Scientist: The target is a transcriptional regulator from Nocardia, possibly just one domain of it: MRGALHLRGAILAARAADGDAAEAHLGEARGIASAIGPTRFRHYGTGFRPSNVDIHSVAVPVELSDGTTAISRAAKIHLPVSVAPSRAGHHFIDLSRAWLLHGDRQRALLTLQQARVVAPELTRGHPQVHETVRVLAHARRGTDDLARFATWAGVRI

The starting design is a 67-residue minibinder: MDEAFRYVDGARDIEEMAERLQDAFELFQRAYERGNERAEDDFEDLLDRLVDRYPPSVILALIKRFP

Here is the predicted structure of the unmutated complex.
């Protein structure tokens, strides 16, 4: 449990623009996950897996508006197939925000489509998904793919 | 609103909240061990709801209760 709480502490610190505190929380969670070991069977059942530390390690730089760090970290992550669909969905939603921060609008939309595939109900109603769609629509003329995604999510653009 | 969130949210102080959060954790862990695959996600959702419900100082105080 302490590790899962540290992951939430990292997000709260990042929202307060305290990058050092956010990384300290991530470090604590990583240390706890390493001490538990690699076996899924031992301590799973709380969402506190190495993959959840990895997912939050991407979410933290997104909350700090650092798309470059988020993308770099995401490139080193390999989510196992056993990751819950909603956790994978959150990861792809965060990564789409990272691509938007980076300025790659095409990859931002493609990553939202990945979130839709793995976790359609989560993605459809997610406030951050709606915001990402609105930002994409505001920048340059959207594609047919953007318009169809916006319609599916119930977002007026 | 699920029963676990209401149970934890009903605590009168931080010490009781930490005890109730521990109780909820053990309940979801046992459910997971019995093959309830949603239990892991349900506990993650409980924590996310607490983050949304309470000021950051409460969440940080909870972390200190679980050394």
């Amino acid at each position: 449990m302490r590790g899962a709480l540290h992951l939430r502490g990292a997000i709260l610190a990042a929202r307060a623009a305290d990058g050092d505190a956010a990384e300290a929380h991530l470090g604590e969670a990583r240390g706890i996950a390493s001490a538990i070991g690699p076996t899924r069977f031992r301590h799973y059942g709380t969402g506190f897996r190495p993959s959840n530390v990895d997912i939050h390690s991407v979410a933290v730089p997104v909350e700090l508006s650092d798309g470059t760090t988020a993308i770099s970290r995401a490139a080193k992550i390999h989510l196992p197939v056993s990751v819950a669909p909603s956790r994978a969905g959150h990861h792809f939603i965060d990564l789409s925000r990272a691509w938007l921060l980076h300025g790659d609008r095409q990859r931002a939309l493609l990553t939202l489509q990945q979130a839709r595939v793995v976790a359609p109900e989560l993605t459809r109603g997610h406030p951050q998904v709606h915001e990402t769609v609105r930002v994409l629509a505001h920048a340059r003329r959207g594609t047919d793919d953007l318009a169809r995604f916006a319609t599916w999510a119930g977002v007026r653009i | 609103m699920d029963e676990a969130f209401r149970y934890v949210d009903g605590a009168r102080d931080i010490e009781e909240m930490a005890e109730r959060l521990q109780d909820a954790f053990e309940l979801f862990q046992r459910a997971y061990e019995r093959g309830n695959e949603r239990a892991e996600d349900d506990f993650e959702d409980l924590l996310d709801r607490l983050v949304d419900r309470y000021p950051p100082s409460v969440i940080l105080a909870l972390i200190k209760r679980f050394p």

Where do they meet?

Colleague: The target offers a nonpolar stretch at M1, A4, L5 and L12, a loop from Y44 to R49, and the positively charged R8 and R87. Binder helix 3 runs across this site, flanked by helices 2 and 4. All structures and binding effects here are computed estimates, untested by experiment. Each variant is compared with the parent, the best design so far.

Scientist: Take F to E at position 25 with L to K at position 47 in the binder. Gain, loss or neutral?

Colleague: A predicted loss. In the parent, F25 on helix 2 rests against target M1 and T46, and L47 on helix 3 against target A4 and R8. The variant has no reliable placement. Both edits put charge where nonpolar side chains pack, so either could be responsible.

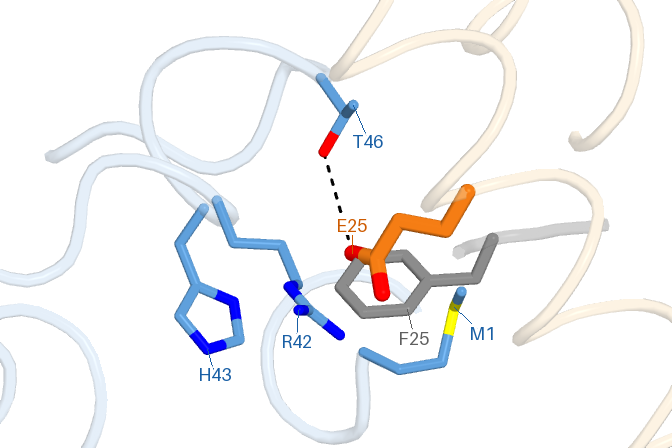
F to E at position 25 near target M1, R42, H43 and T46, with the old side chain gray, the new one orange and target residues blue. Dashes in these pictures mark polar contacts in a single prediction; a bond that most other predictions lack is treated as absent in the text.

Scientist: What is the expected effect of F to V at position 25 with L to I at position 47?

Colleague: It is expected to diminish binding, with no dependable pose. Both replacements are nonpolar but branch next to the backbone, so shape may matter as well as greasiness.

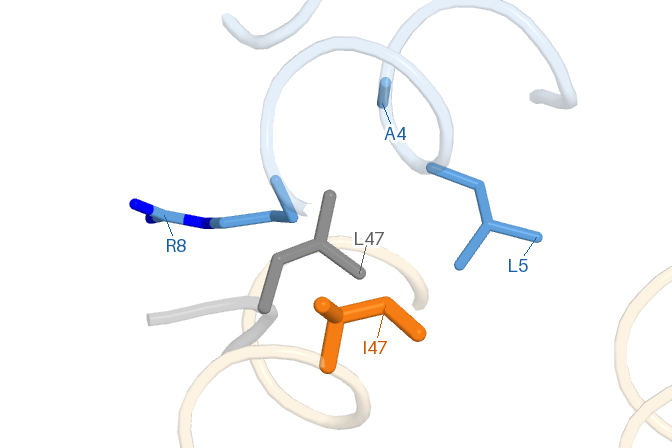
L to I at position 47, with target A4, L5 and R8.

Scientist: Is E to P at position 37 with E to D at position 40 at least as good as the parent?

Colleague: Yes, it roughly matches it in the predictions. Binder position 37 lies in a loop, without steady target contact either way. On helix 3, the shorter D40 keeps the salt bridge to target R49 and adds hydrogen bonds to the backbone of target T46 and G47. With no net benefit, the parent stays.

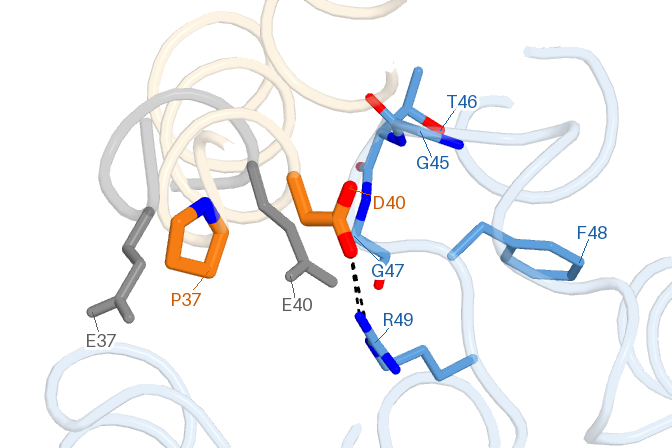
E to D at position 40 and E to P at position 37, with the target loop from G45 to R49.

Scientist: Consider F to Y at position 25 with E to D at position 40. Does that raise, lower or preserve binding?

Colleague: It preserves predicted binding. Binder Y25 stays against target M1 and hydrogen-bonds to its backbone, while D40 still pairs with target R49. Binder L60 picks up target L12, but binder D41 loses its links to target S86 and R87, so the changes may cancel.

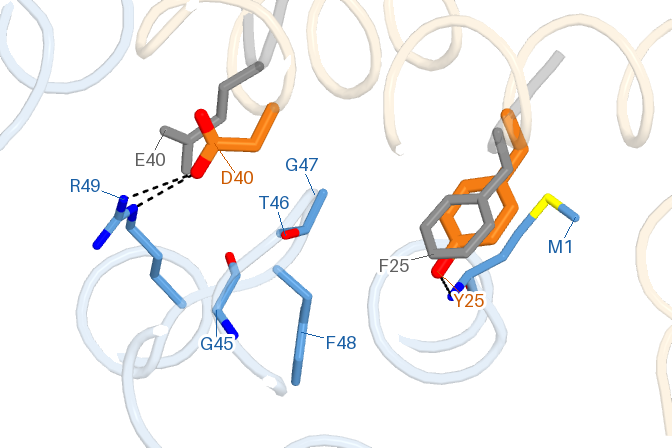
E to D at position 40 and F to Y at position 25, with target M1 and G45 through R49.

Scientist: Does L to I at position 47, alone, make the binder stick better?

Colleague: No, predicted binding gets worse, and the pose becomes uncertain. Isoleucine has the same atoms as leucine, so the fit against target A4 and R8 probably depends on where the side chain branches. Isoleucine also favors helices less.

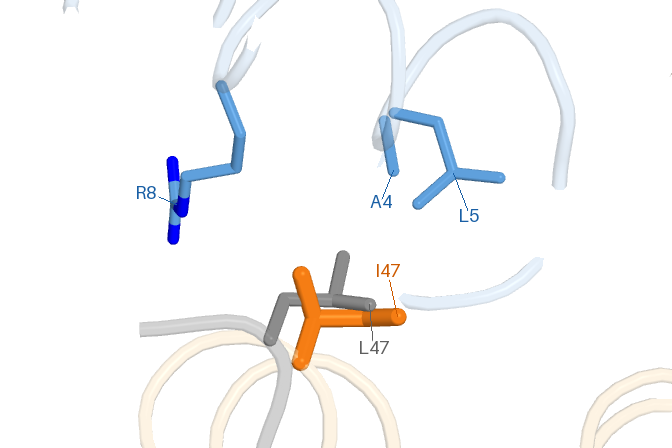
L to I at position 47, beside target A4, L5 and R8.

Scientist: Give a verdict on Q to L at position 22 with D to Y at position 48: tighter, looser or the same?

Colleague: Looser, as modelled, with no trustworthy arrangement. Binder Q22 on helix 2 only grazes target M1, whereas D48 on helix 3 forms salt bridges with target R8 and R87. Losing that charge is the likelier cause, though the edits are not separated.

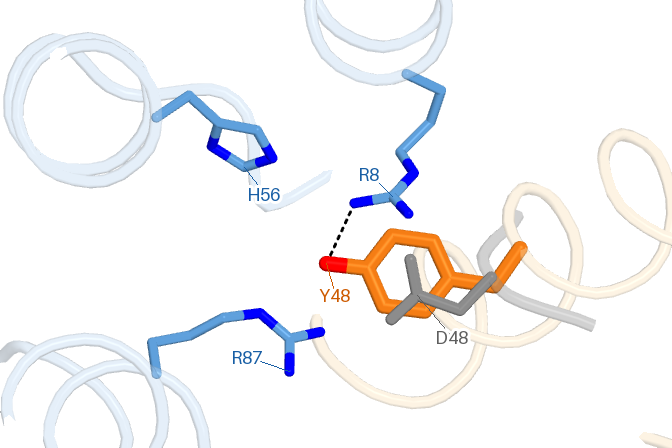
D to Y at position 48, with target R8, H56 and R87.

Scientist: How would you label E to L at position 44 with F to L at position 66?

Colleague: A computed loss. Binder E44 on helix 3 pairs with target R8 and R87, and F66, in the tail, covers target M1 and L5. Leucine cannot supply the polar bonds of the first or the broad ring of the second. The complex is left unresolved, and either edit may be to blame.

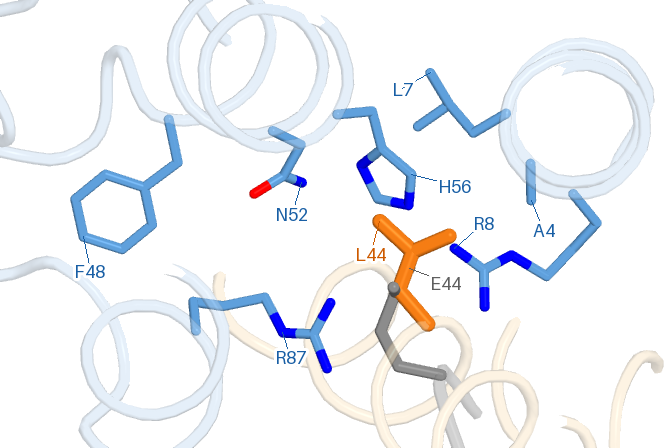
E to L at position 44, with target residues including R8, F48, N52 and R87.

Scientist: What should I expect from F to Y at position 25 alone?

Colleague: Essentially no effect on predicted binding. Tyrosine lies against target M1 and T46 as phenylalanine does, although binder E40 slips off target G47. The ring seems to do the work, and the hydroxyl is tolerated.

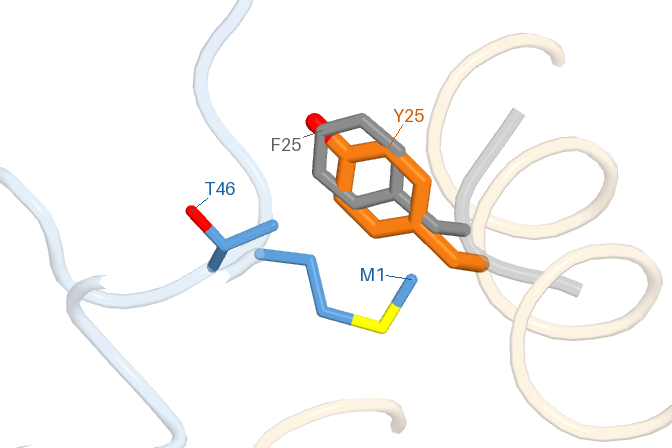
F to Y at position 25, with target M1 and T46.

Scientist: Does E to D at position 40 with E to L at position 44 hold level with the parent?

Colleague: No, it is predicted to fall short, without a credible pose. D40 is tolerated in earlier variants, while both variants with L44 suffer. That points toward the leucine, which cannot bond to target R8 and R87 through its side chain.

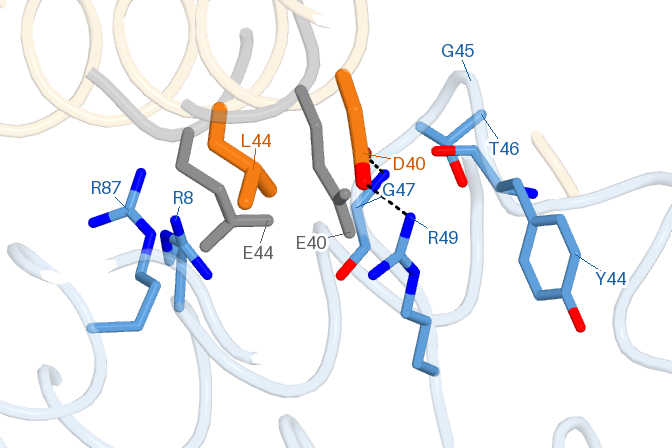
E to D at position 40 and E to L at position 44, with target R8, G47, R49 and R87.

Scientist: Consider F to I at position 25. Which way does binding move?

Colleague: Down, in the prediction, and the binder finds no clear seat. Since tyrosine is accepted and isoleucine is not, target M1 and T46 appear to suit a flat aromatic ring better than a compact branched side chain.

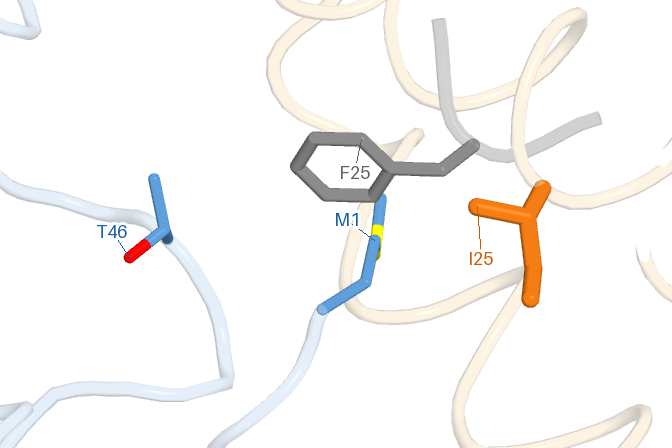
F to I at position 25, with target M1 and T46.

Scientist: Would E to A at position 40 with L to N at position 47 improve the grip?

Colleague: No, it is predicted to weaken, with no firm placement. Alanine cannot keep the salt bridge to target R49, and asparagine puts a polar group where leucine meets target A4 and R8. Their separate costs are unknown.

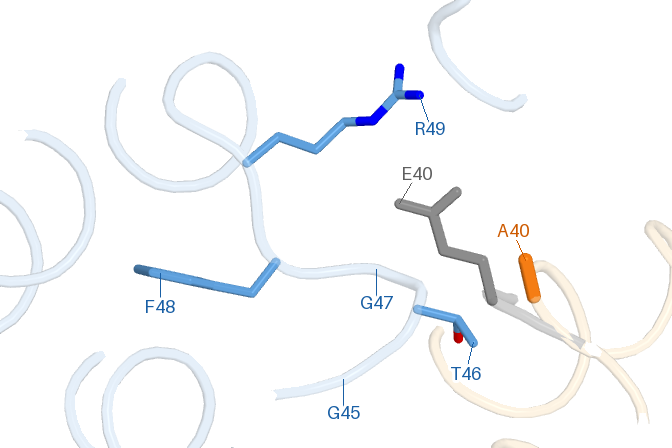
E to A at position 40, with the target loop from G45 to R49.

Scientist: Tighter, looser or the same for Y to P at position 32 with L to I at position 47?

Colleague: Looser by prediction, and the pose is in doubt. Binder Y32 lies against target Y44 and G45 and hydrogen-bonds to target R49. Proline would remove that ring and could distort helix 2, but I47 is already harmful alone, so the proline's share is unclear.

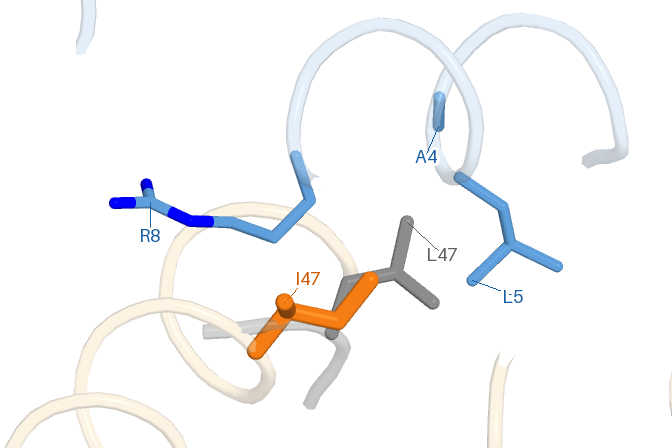
L to I at position 47, near target A4, L5 and R8.

Scientist: Is E to D at position 15 a gain, a loss or neutral?

Colleague: Neutral, as computed. This helix 2 position has no steady target contact with either residue, and the charge is unchanged. The starting design remains the parent.

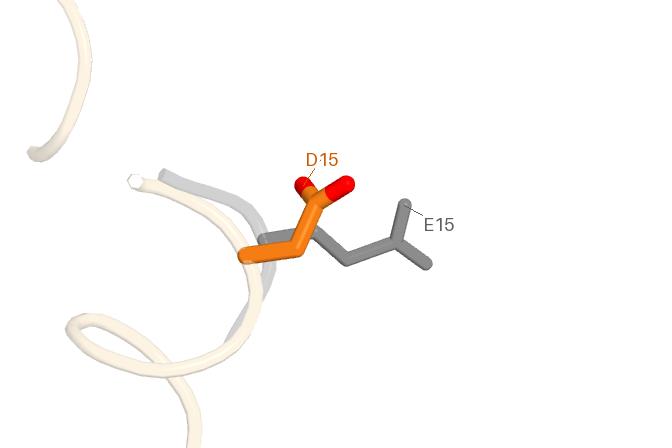
E to D at position 15, with no target residue close enough to be drawn.

Scientist: What is the expected effect of E to Q at position 44 with V to I at position 51?

Colleague: It is expected to enhance binding, and both edits carry forward into a new parent. Binder Q44 gives up the salt bridges to target R8 and R87 but stays against target G47 and R87. On helix 3, the larger I51 keeps valine's contacts with target R8 and L12 and reaches target I11. Binder D52 also gains a salt bridge to target R15. Neither edit can be credited alone, but position 44 evidently can do without a charge. Unlike leucine, glutamine retains glutamate's length and can hydrogen-bond.

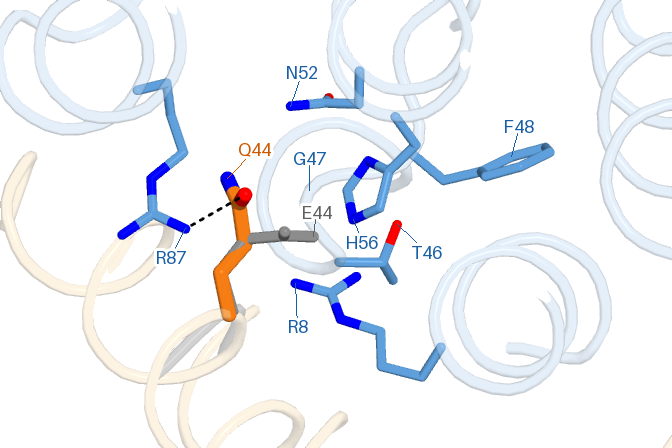
E to Q at position 44, with target residues including R8, G47, N52 and R87.

Scientist: Does D to W at position 45 with L to E at position 47 clear the bar this parent sets?

Colleague: No, it is predicted to fall far short, with no convincing complex. Tryptophan cannot keep the salt bridge from binder D45 on helix 3 to target R87, and glutamate puts charge against target A4 in place of leucine. Both plausibly contribute.

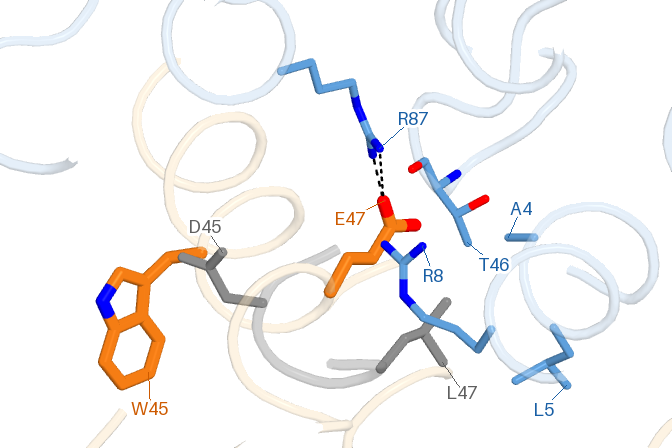
L to E at position 47 and D to W at position 45, with target A4, L5, R8, T46 and R87.

Scientist: Consider D to S at position 2 with E to R at position 33. Is binding raised, lowered or preserved?

Colleague: Raised, according to the prediction, so both edits join the parent. Binder position 2 on helix 1 has no steady target contact before or after. On helix 2, E33 only brushes target R42, and R33 only brushes target H43 and Y44. Binder E40 gains a hydrogen bond to the backbone of target G47, but these contacts do little to explain the result.

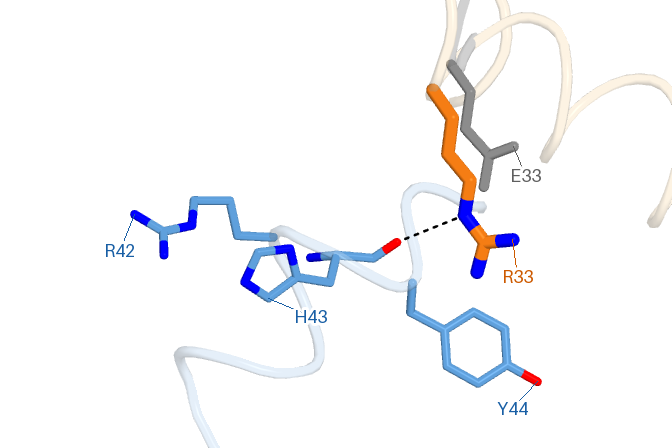
E to R at position 33, with target R42, H43 and Y44.

Scientist: On this parent, does E to D at position 40 alone make the binder stick better?

Colleague: Yes, it improves predicted binding and is kept. Binder D40 retains the salt bridge to target R49 and the hydrogen bond to the G47 backbone, and adds bonds to the backbone and side chain of target T46. Binder Q29 now bonds to the backbone of target G45. Binder Y32 trades its bond to target R49 for one to the F41 backbone, and binder D41 lets go of target S86.

The shorter side chain may let the target loop settle closer. Earlier pairings with D40 show no gain, so its benefit probably depends on the surrounding sequence.

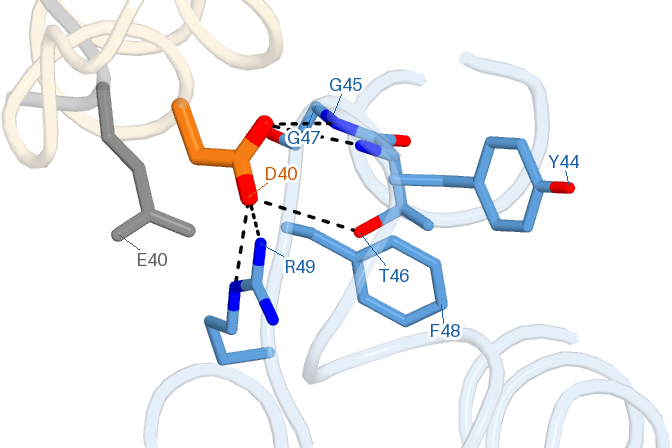
E to D at position 40, with the target loop from Y44 to R49.

Scientist: What is the verdict on Q to R at position 29 with D to E at position 52?

Colleague: Looser predicted binding, so neither edit is kept. On helix 2, R29 touches target Y44 but loses glutamine's hydrogen bond to the target G45 backbone. Binder Y32 also loses its bonds to the backbone of target F41 and R42, regaining one to R49. On helix 3, E52 forms a salt bridge with target R15, where D52 has no steady contact in this parent. The disturbed hold on the loop may outweigh that bridge, though neither edit is isolated.

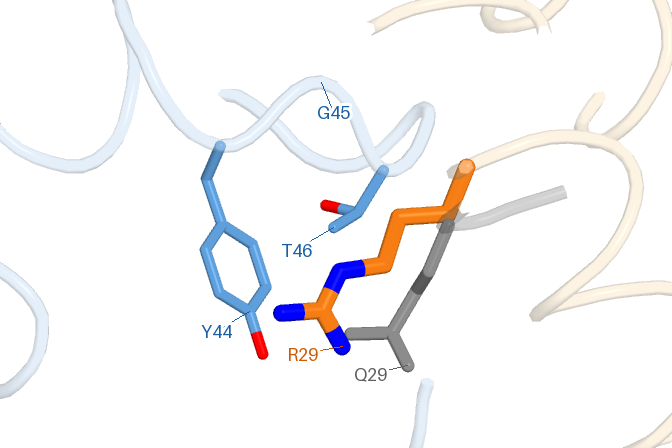
Q to R at position 29, with target Y44, G45 and T46.

Scientist: Which design is best overall?

Colleague: The one carrying S2, R33, D40, Q44 and I51. It is predicted to bind far better than the start, with a confidently modelled interface: MSEAFRYVDGARDIEEMAERLQDAFELFQRAYRRGNERADDDFQDLLDRLIDRYPPSVILALIKRFP

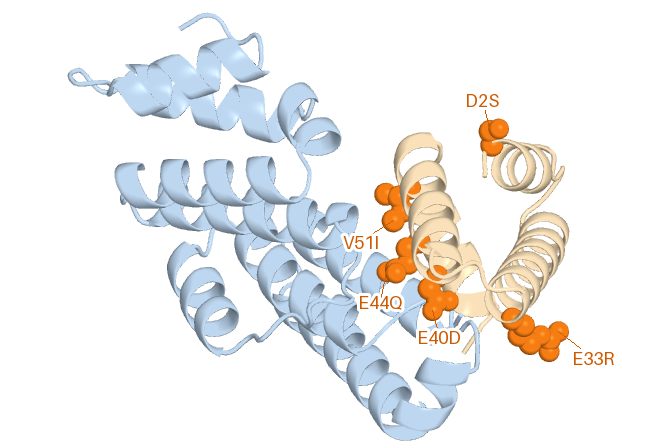
The whole final complex, with the target pale blue, the binder pale orange and side chains that differ from the start as orange spheres.

Scientist: So what does this target want from a binder?

Colleague: The predictions favor shape-matched nonpolar packing on its first helix: binder L47 against target A4, L5 and R8, and an aromatic ring at position 25 against target M1 and T46. Binder F43, I59, L60, I63 and F66 extend that surface.

At the target loop they favor hydrogen bonds, with binder D40 engaging T46, G47 and R49, supported by binder Q29 and Y32. Binder acids D41, D45 and D48 meet target R87, and D48 also meets R8. Position 44 appears to suit a polar residue: in the final model, glutamine bonds to target R8 and N52.

They argue against isoleucine at 25 or 47. Less certainly, since those edits come in pairs, they discourage polar or charged residues at 47, charge at 25, leucine at 44, arginine at 29, and replacing the acids at 40, 45 or 48 with uncharged side chains.